# Nanobody designs against HypA

The target was the hydrogenase maturation factor HypA from an unclassified Candidatus Bathyarchaeota.

Target sequence: MTLAAYMHELSMASNIIDIAIQEAKKRNATSVFEVNLVVGKYSMLGLVQLRYCYDLLIKNTLLENSKLNMEHEDGKIHCDKCKYEGPIQLKDDPEYHIIFPTLVCPKCGKPAEIISGRDCYIKSLRVKT

Starting nanobody, numbered sequentially: QVQLVESGGGLVQPGGSLRLSCVASGFGSDSIKSNWFRQAPGKEREFVAGVLHFSGTTYYADSVKGRFTVSRDDAKNTVYLQMNSLKPEDTGVYYCKRLRAFFLDDLWGQGTQVTVSS

A model of the two together, with the target as the first chain:
């Protein structure tokens, strides 16, 4: 098992947990039932890995026994050359199931920038007060 | 060899203070979570306080909130427990436990005795 693939998810899970604890404390919560998360499609986070990291880190915290719910959010790129705004264009090859997003404009082929969908954030919490 | 060594325990009067240290040796800065536990005679080991290393988030058992503080010195690979306003109920053997990212396993120290008594 390579730890390099987990370090991104460990760091993100830790940040999510910190934010959730702080928000729950503001509301004088005694426990947290759910953390509802939006994960951008371009965040490069493995959801299975993120859940594993979350479950490891929440023990003995206010979030112990909470459920992490995750949903994807679509993202957008922007091309300065042709002003395209929209998703990265992905081609499905029936012989290959590995899809890697590219950072080029689908209209003109020049480099493009991700302008949304890179983040991972808490949508809502369900708490007991 | 990989190990955690607690120190800083001792005998102290009620209302006093102690600072415990947990020094890690034989492994790098791959710690992701550090917890302090304690065990009084005839009782089960109980959670006291902890820290998530990536975010610095600290968390505490209700019985020690406001009195105990977790801190760390990453350069020395050391986690501290500052214990203020100590009560006889805080008496016990204090253990540190560290979760490591590289092996995703828990490592325990040997413990240090804290005795709060007049």
């Amino acid at each position: 098992m390579t730890l390099a693939a987990y370090m991104h998810e460990l760091s993100m899970a830790s940040n999510i947990i910190d934010i959730a604890i702080q928000e729950a404390k503001k509301r004088n919560a005694t426990s947290v039932f759910e953390v509802n998360l939006v994960v951008g499609k371009y965040s490069m986070l493995g959801l299975v890995q993120l859940r594993y990291c979350y479950d490891l880190l929440i023990k003995n915290t206010l979030l112990e026994n909470s459920k992490l719910n995750m949903e994807h959010e679509d993202g957008k790129i922007h091309c300065d050359k042709c002003k395209y705004e929209g998703p990265i264009q992905l081609k499905d090859d029936p012989e290959y199931h590995i899809i890697f997003p590219t950072l080029v404009c689908p209209k003109c082929g020049k480099p493009a920038e991700i302008i949304s969908g890179r983040d991972c954030y808490i949508k809502s919490l369900r708490v007991k007060t | 060899q990989v190990q955690l060594v607690e120190s800083g325990g001792g005998l102290v009067q009620p209302g006093g203070s102690l600072r415990l240290s947990c020094v890690a040796s034989g492994f790098g800065s791959d710690s992701i979570k550090s917890n302090w536990f304690r065990q009084a005679p005839g009782k089960e080991r109980e959670f006291v306080a902890g820290v998530l290393h990536f975010s610095g988030t600290t968390y505490y058992a209700d019985s020690v909130k406001g009195r105990f503080t977790v801190s760390r010195d990453d350069a020395k690979n050391t986690v501290y427990l500052q214990m203020n306003s100590l009560k006889p109920e805080d008496t016990g053997v204090y253990y540190c436990k560290r979760l490591r990212a590289f092996f995703l396993d828990d490592l325990w120290g040997q413990g240090t005795q804290v005795t709060v008594s007049s």

Every structure and outcome here was computed, and none was measured.

## L52F/S55T

In the nanobody's CDR2, L52 lay against target I17 and L57, and S55 against target S14. The pair of edits was predicted to be strongly deleterious. No reliable binding pose emerged, so the starting nanobody remained the working design. Both edits added bulk beside a target helix, and either might have crowded it.

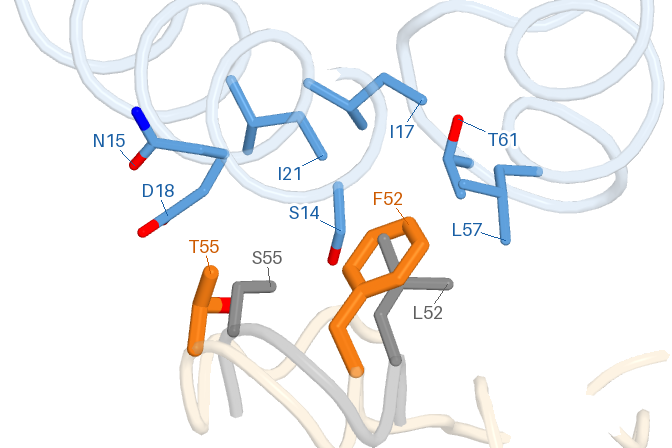
L52F/S55T near target S14, I17 and L57, with old side chains gray, new ones orange and target residues blue. In every panel, a dashed line is a polar contact in that particular model; a bond that most other predictions lack is treated as absent in the text.

## S55D/F103Y

Binder S55 touched target S14, while F103 in CDR3 had no consistent partner. These edits were expected to hurt badly, and the complex became uncertain. Aspartate may have placed an unwelcome negative charge near target D18, though this design did not separate the edits.

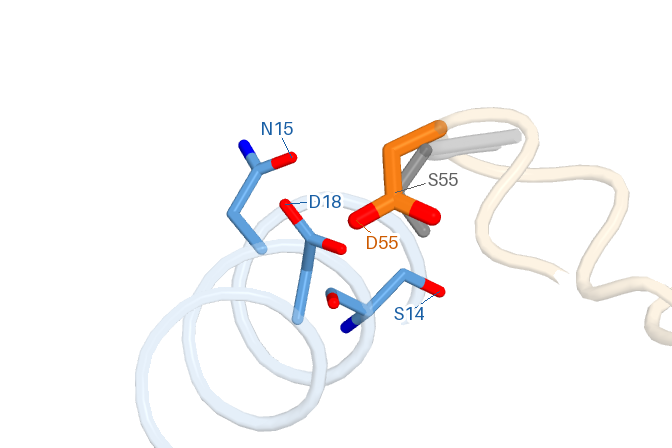
S55D overlaid on the earlier pose, beside target S14, N15 and D18.

## F54Y/T57I/Y59T/A101F

Binder F54 covered target M7, L10 and S11, T57 hydrogen-bonded to target D18, and Y59 rested on target N60 and T61. In CDR3, A101 only grazed target L3, M7 and L10. The combination was predicted to be very harmful, with no dependable pose. Isoleucine lacks threonine's hydrogen-bonding hydroxyl, one possible cause among several.

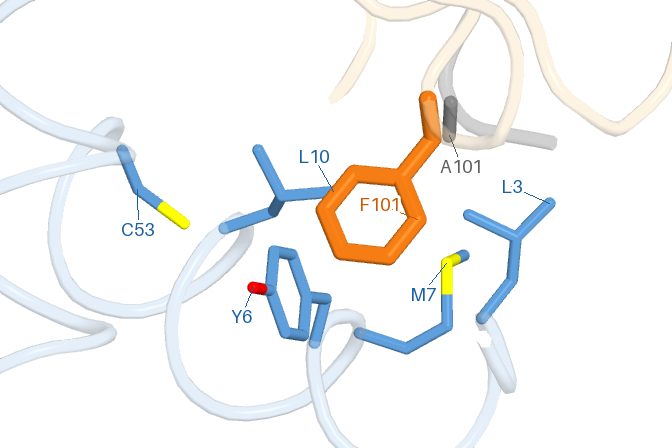
A101F overlaid on the earlier pose, near target L3, Y6, M7 and L10.

## K33R/F54L

K33 in CDR1 hydrogen-bonded to the backbone of target L57 and K59, and binder F54 met target M7, L10 and S11. This design was predicted to be markedly deleterious and could not be placed with confidence. Arginine keeps lysine's charge, but its broader tip may have fitted those backbone carbonyls poorly. The share due to F54L was unresolved.

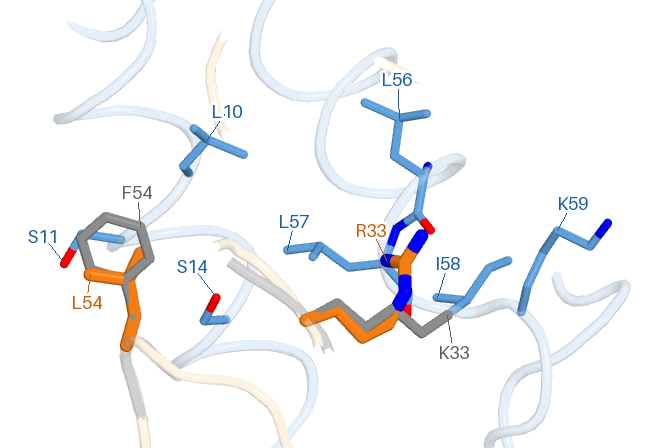
K33R/F54L overlaid on the earlier pose, with target L10, S11, L57 and K59.

## I32M/T57Y/Y59T/F102S

I32 in CDR1 touched target L10, and F102 in CDR3 touched target L3. Binder T57 bonded to target D18, and Y59 lay on target N60 and T61. A large harmful effect was predicted, and no convincing complex formed. Trading the rings at binder 59 and 102 for small polar groups may have removed too much packing surface.

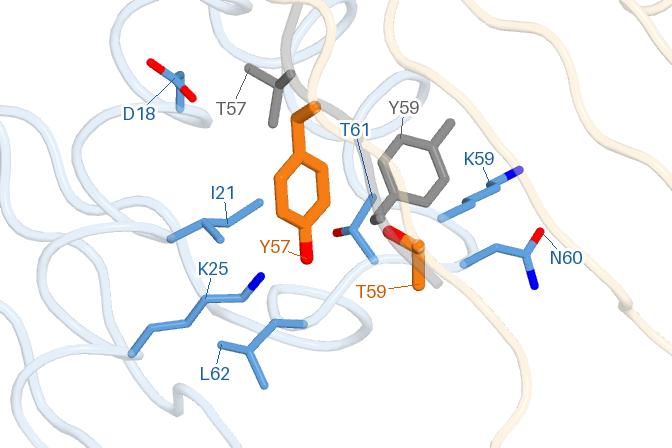
T57Y/Y59T beside target D18, I21, N60 and T61.

## K33N/Y59F/F103I/L104F

Binder K33 bonded to the backbone of target L57 and K59, Y59 contacted target N60 and T61, and L104 met target M1. Binder F103 had no regular contact. Together the edits were expected to hurt severely, leaving the pose undetermined. Asparagine may have been too short to replace lysine's bonds, although any of the edits could have contributed.

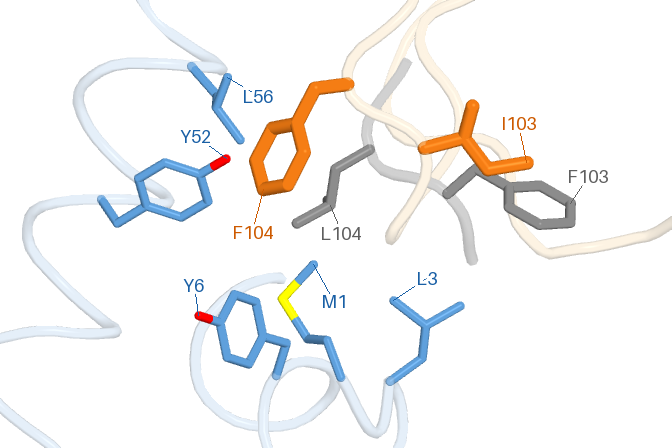
F103I/L104F overlaid on the earlier pose, near target M1, L3, Y6 and L56.

## F103Y

Binder F103 made no sustained contact with the target. Adding a hydroxyl to its ring was predicted to be beneficial, and this became the working design. Y103 also stayed clear of the target, so its contacts did not explain the gain. The result did point to S55D as the likely liability in S55D/F103Y.

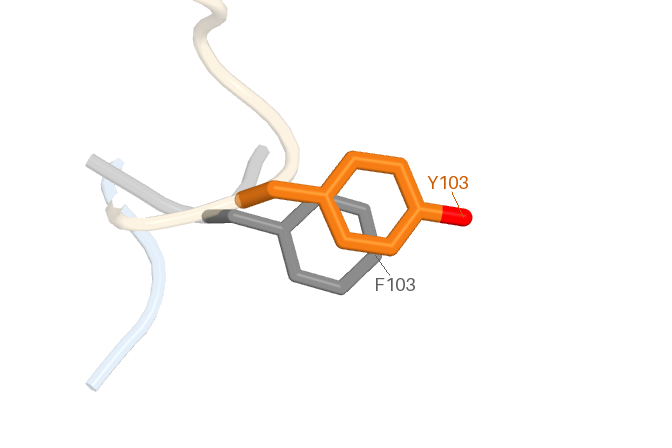
F103Y, with no target residue near enough to draw.

## I32L/K33G/L99Y/F102I

In the updated working design, I32 touched target L10, and K33 bonded to the backbone of target L56, L57 and K59. In CDR3, L99 met target L3 and F102 met target A4. The set was predicted to be highly deleterious and gave no trustworthy pose. Glycine removed the lysine side chain altogether, a plausible but unisolated cause.

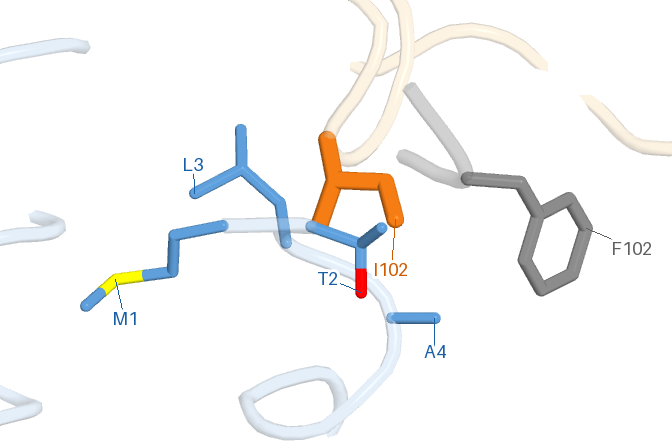
F102I overlaid on the earlier pose, beside target M1, T2, L3 and A4.

## I32F/S55R

Binder I32 leaned on target L10, while S55 lay against target S14 and hydrogen-bonded to its backbone. The prediction was that these edits would be very harmful, and the binding mode was unresolved. Both side chains grew considerably, perhaps beyond the room available along the helix.

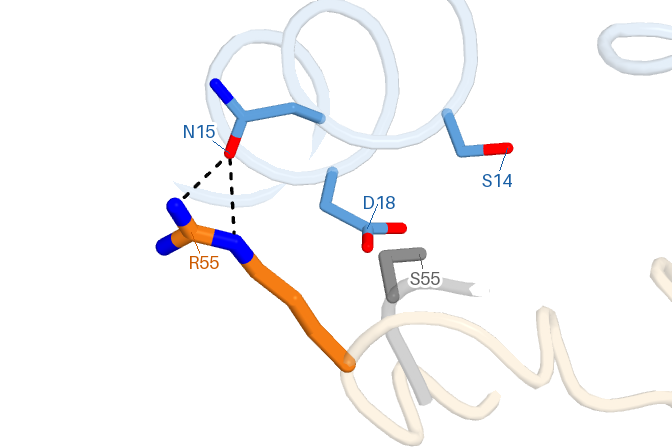
S55R next to target S14, N15 and D18.

## N35Y/S55R/T57N/L104Y

Binder N35 (CDR1), S55 and T57 hydrogen-bonded to target N60, the S14 backbone and D18, respectively, and binder L104 touched target M1. Replacing them was expected to hurt greatly. No firm pose was found, possibly because so many polar contacts were disturbed at once.

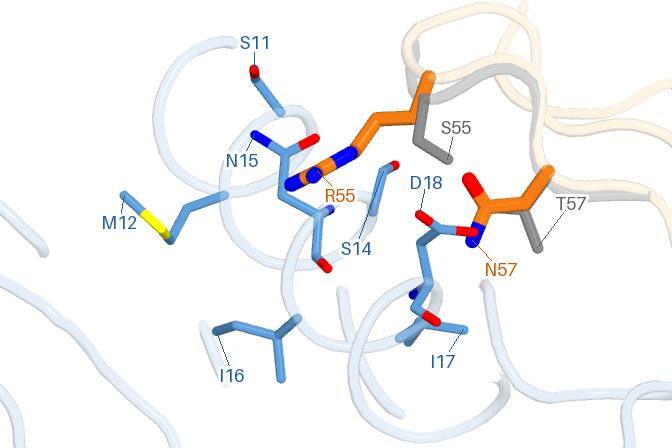
S55R/T57N overlaid on the earlier pose, along target S14, N15 and D18.

## N35A/L52H/T57N/Y59N

Binder N35 and Y59 both engaged target N60, with Y59 also reaching target T61. Binder L52 sat against target S14, I17 and L57, and T57 bonded to target D18. These edits were predicted to be strongly harmful, without a credible complex. Alanine cannot make asparagine's side-chain bond, and polar histidine may have suited the greasy I17/L57 patch poorly.

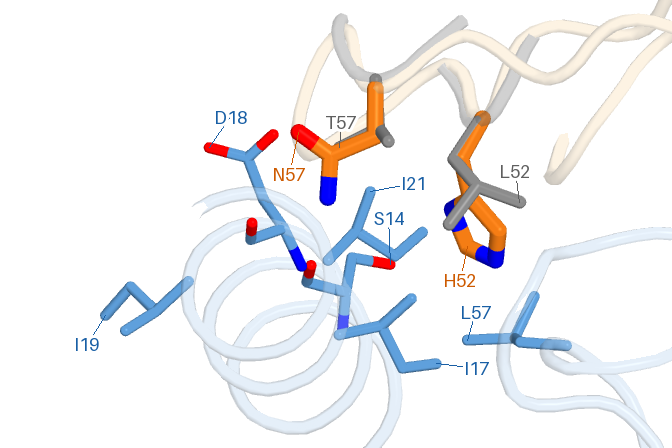
L52H/T57N overlaid on the earlier pose, near target I17, D18 and L57.

## N35H/F54P

Binder N35 bonded to target N60, and F54 spanned target M7, L10 and S11. A large deleterious effect was predicted, and the nanobody's placement became unreliable. Proline could have distorted CDR2, or histidine could have misaligned the bond to N60.

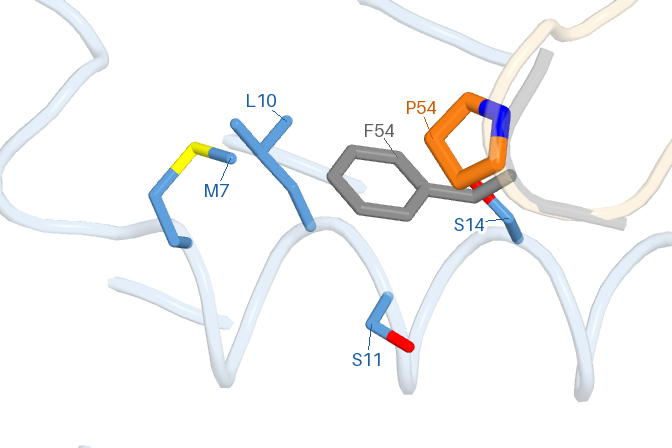
F54P overlaid on the earlier pose, facing target M7, L10, S11 and S14.

## Y59S/L99W

Binder Y59 rested on target N60 and T61, and L99 on target L3. The pair was expected to hurt substantially and yielded no settled pose. Serine probably covered less of the target loop, while tryptophan may have been too large for its site.

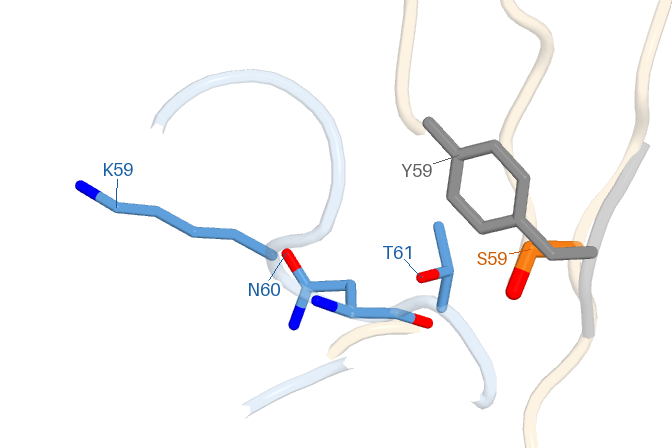
Y59S overlaid on the earlier pose, beside target K59, N60 and T61.

## L99I/A101L

Binder L99 touched target L3, and A101 made backbone-to-backbone hydrogen bonds with target L3 and A4. These edits were predicted to be helpful and joined F103Y in the working design.

I99 now met target L56, and L101 nestled against target L3, Y6, L10 and Y52. Binder I32 gained target L57, while F102 exchanged target A4 for M1 and Y6. Leucine at 101 probably filled a hydrophobic hollow that alanine left open, though neither edit was tested alone.

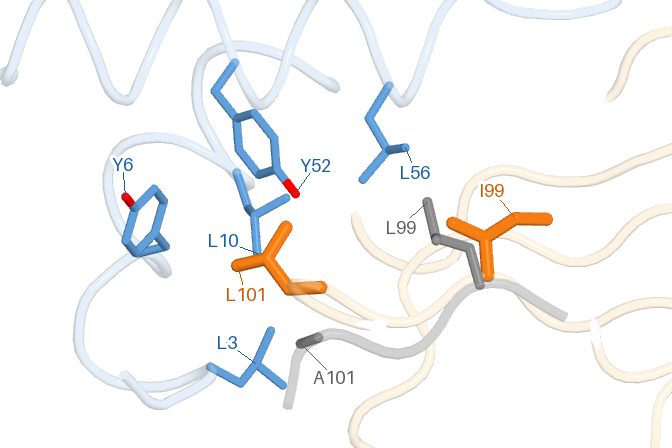
L99I/A101L among target L3, Y6, L10, Y52 and L56, with the old binder overlaid on the new pose.

## L52I/F54L/S55T/L104P

Binder L52 contacted target I17 and L57, F54 covered target L3, M7, L10 and S11, and S55 touched target S14. Binder L104 no longer had a stable partner. The combination was predicted to be beneficial, and all its edits were carried forward.

I52 kept only target L57, L54 traded target L3 for S14, and T55 added target N15. P104 remained off the interface. These modest changes may have seated CDR2 more snugly along the helix, but none could be credited individually. F54L and S55T had each appeared in a far poorer design, suggesting that their partners there, K33R and L52F, or the surrounding sequence had been the problem.

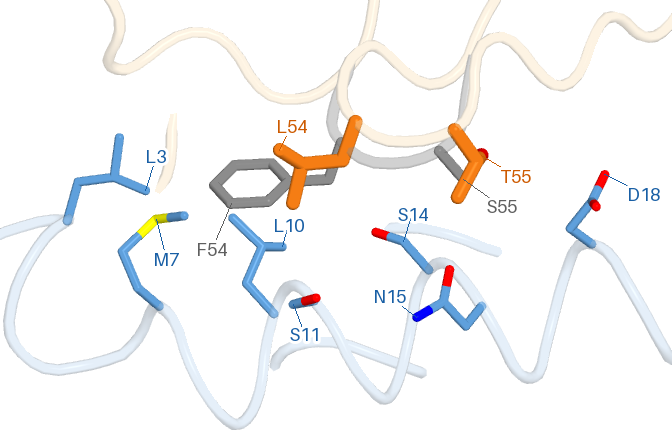
F54L/S55T along target M7, L10, S11, S14 and N15.

## What the predictions favored

The best design carried L52I/F54L/S55T/L99I/A101L/F103Y/L104P. It was predicted to be far better than the start, with a confidently modelled interface.

Final sequence: QVQLVESGGGLVQPGGSLRLSCVASGFGSDSIKSNWFRQAPGKEREFVAGVIHLTGTTYYADSVKGRFTVSRDDAKNTVYLQMNSLKPEDTGVYYCKRIRLFYPDDLWGQGTQVTVSS

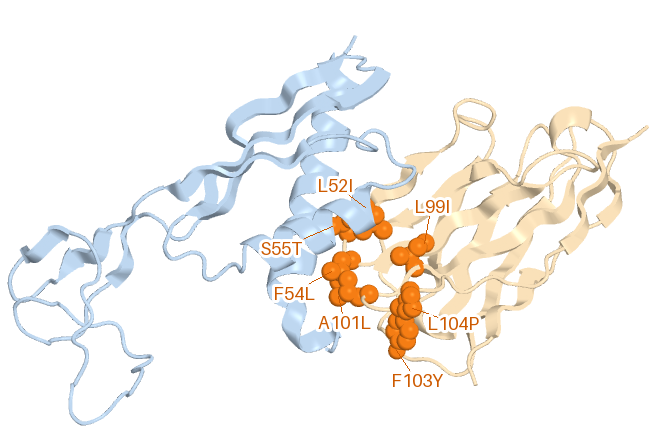
The final complex, with the target pale blue, the binder pale orange and changed side chains as orange spheres.

The predictions favored hydrophobic coverage of the target's helices. Medium-sized aliphatic side chains served well: binder I32 on target L10, L56 and L57, I52 on target L57, L54 on target M7, L10, S11 and S14, and L101 on target L3, Y6 and Y52. Binder F102 supplied a ring against target M1, T2 and Y6. A small hydroxyl-bearing residue suited binder 55, beside target S14 and N15, and tyrosine was preferred at binder 103 for reasons the contacts left open.

They also favored keeping the polar contacts: binder K33 to the backbone of target L57 and K59, N35 to target N60, and T57 to target D18. Binder Y59 and framework F47 added aromatic packing at target N60.

Designs that changed binder 32, 33, 35, 57, 59 or 102, put a charge at 55, or placed an aromatic ring at 52, 99 or 101 were all predicted to be much worse. Each carried several edits, so these were patterns to avoid rather than verdicts on single residues.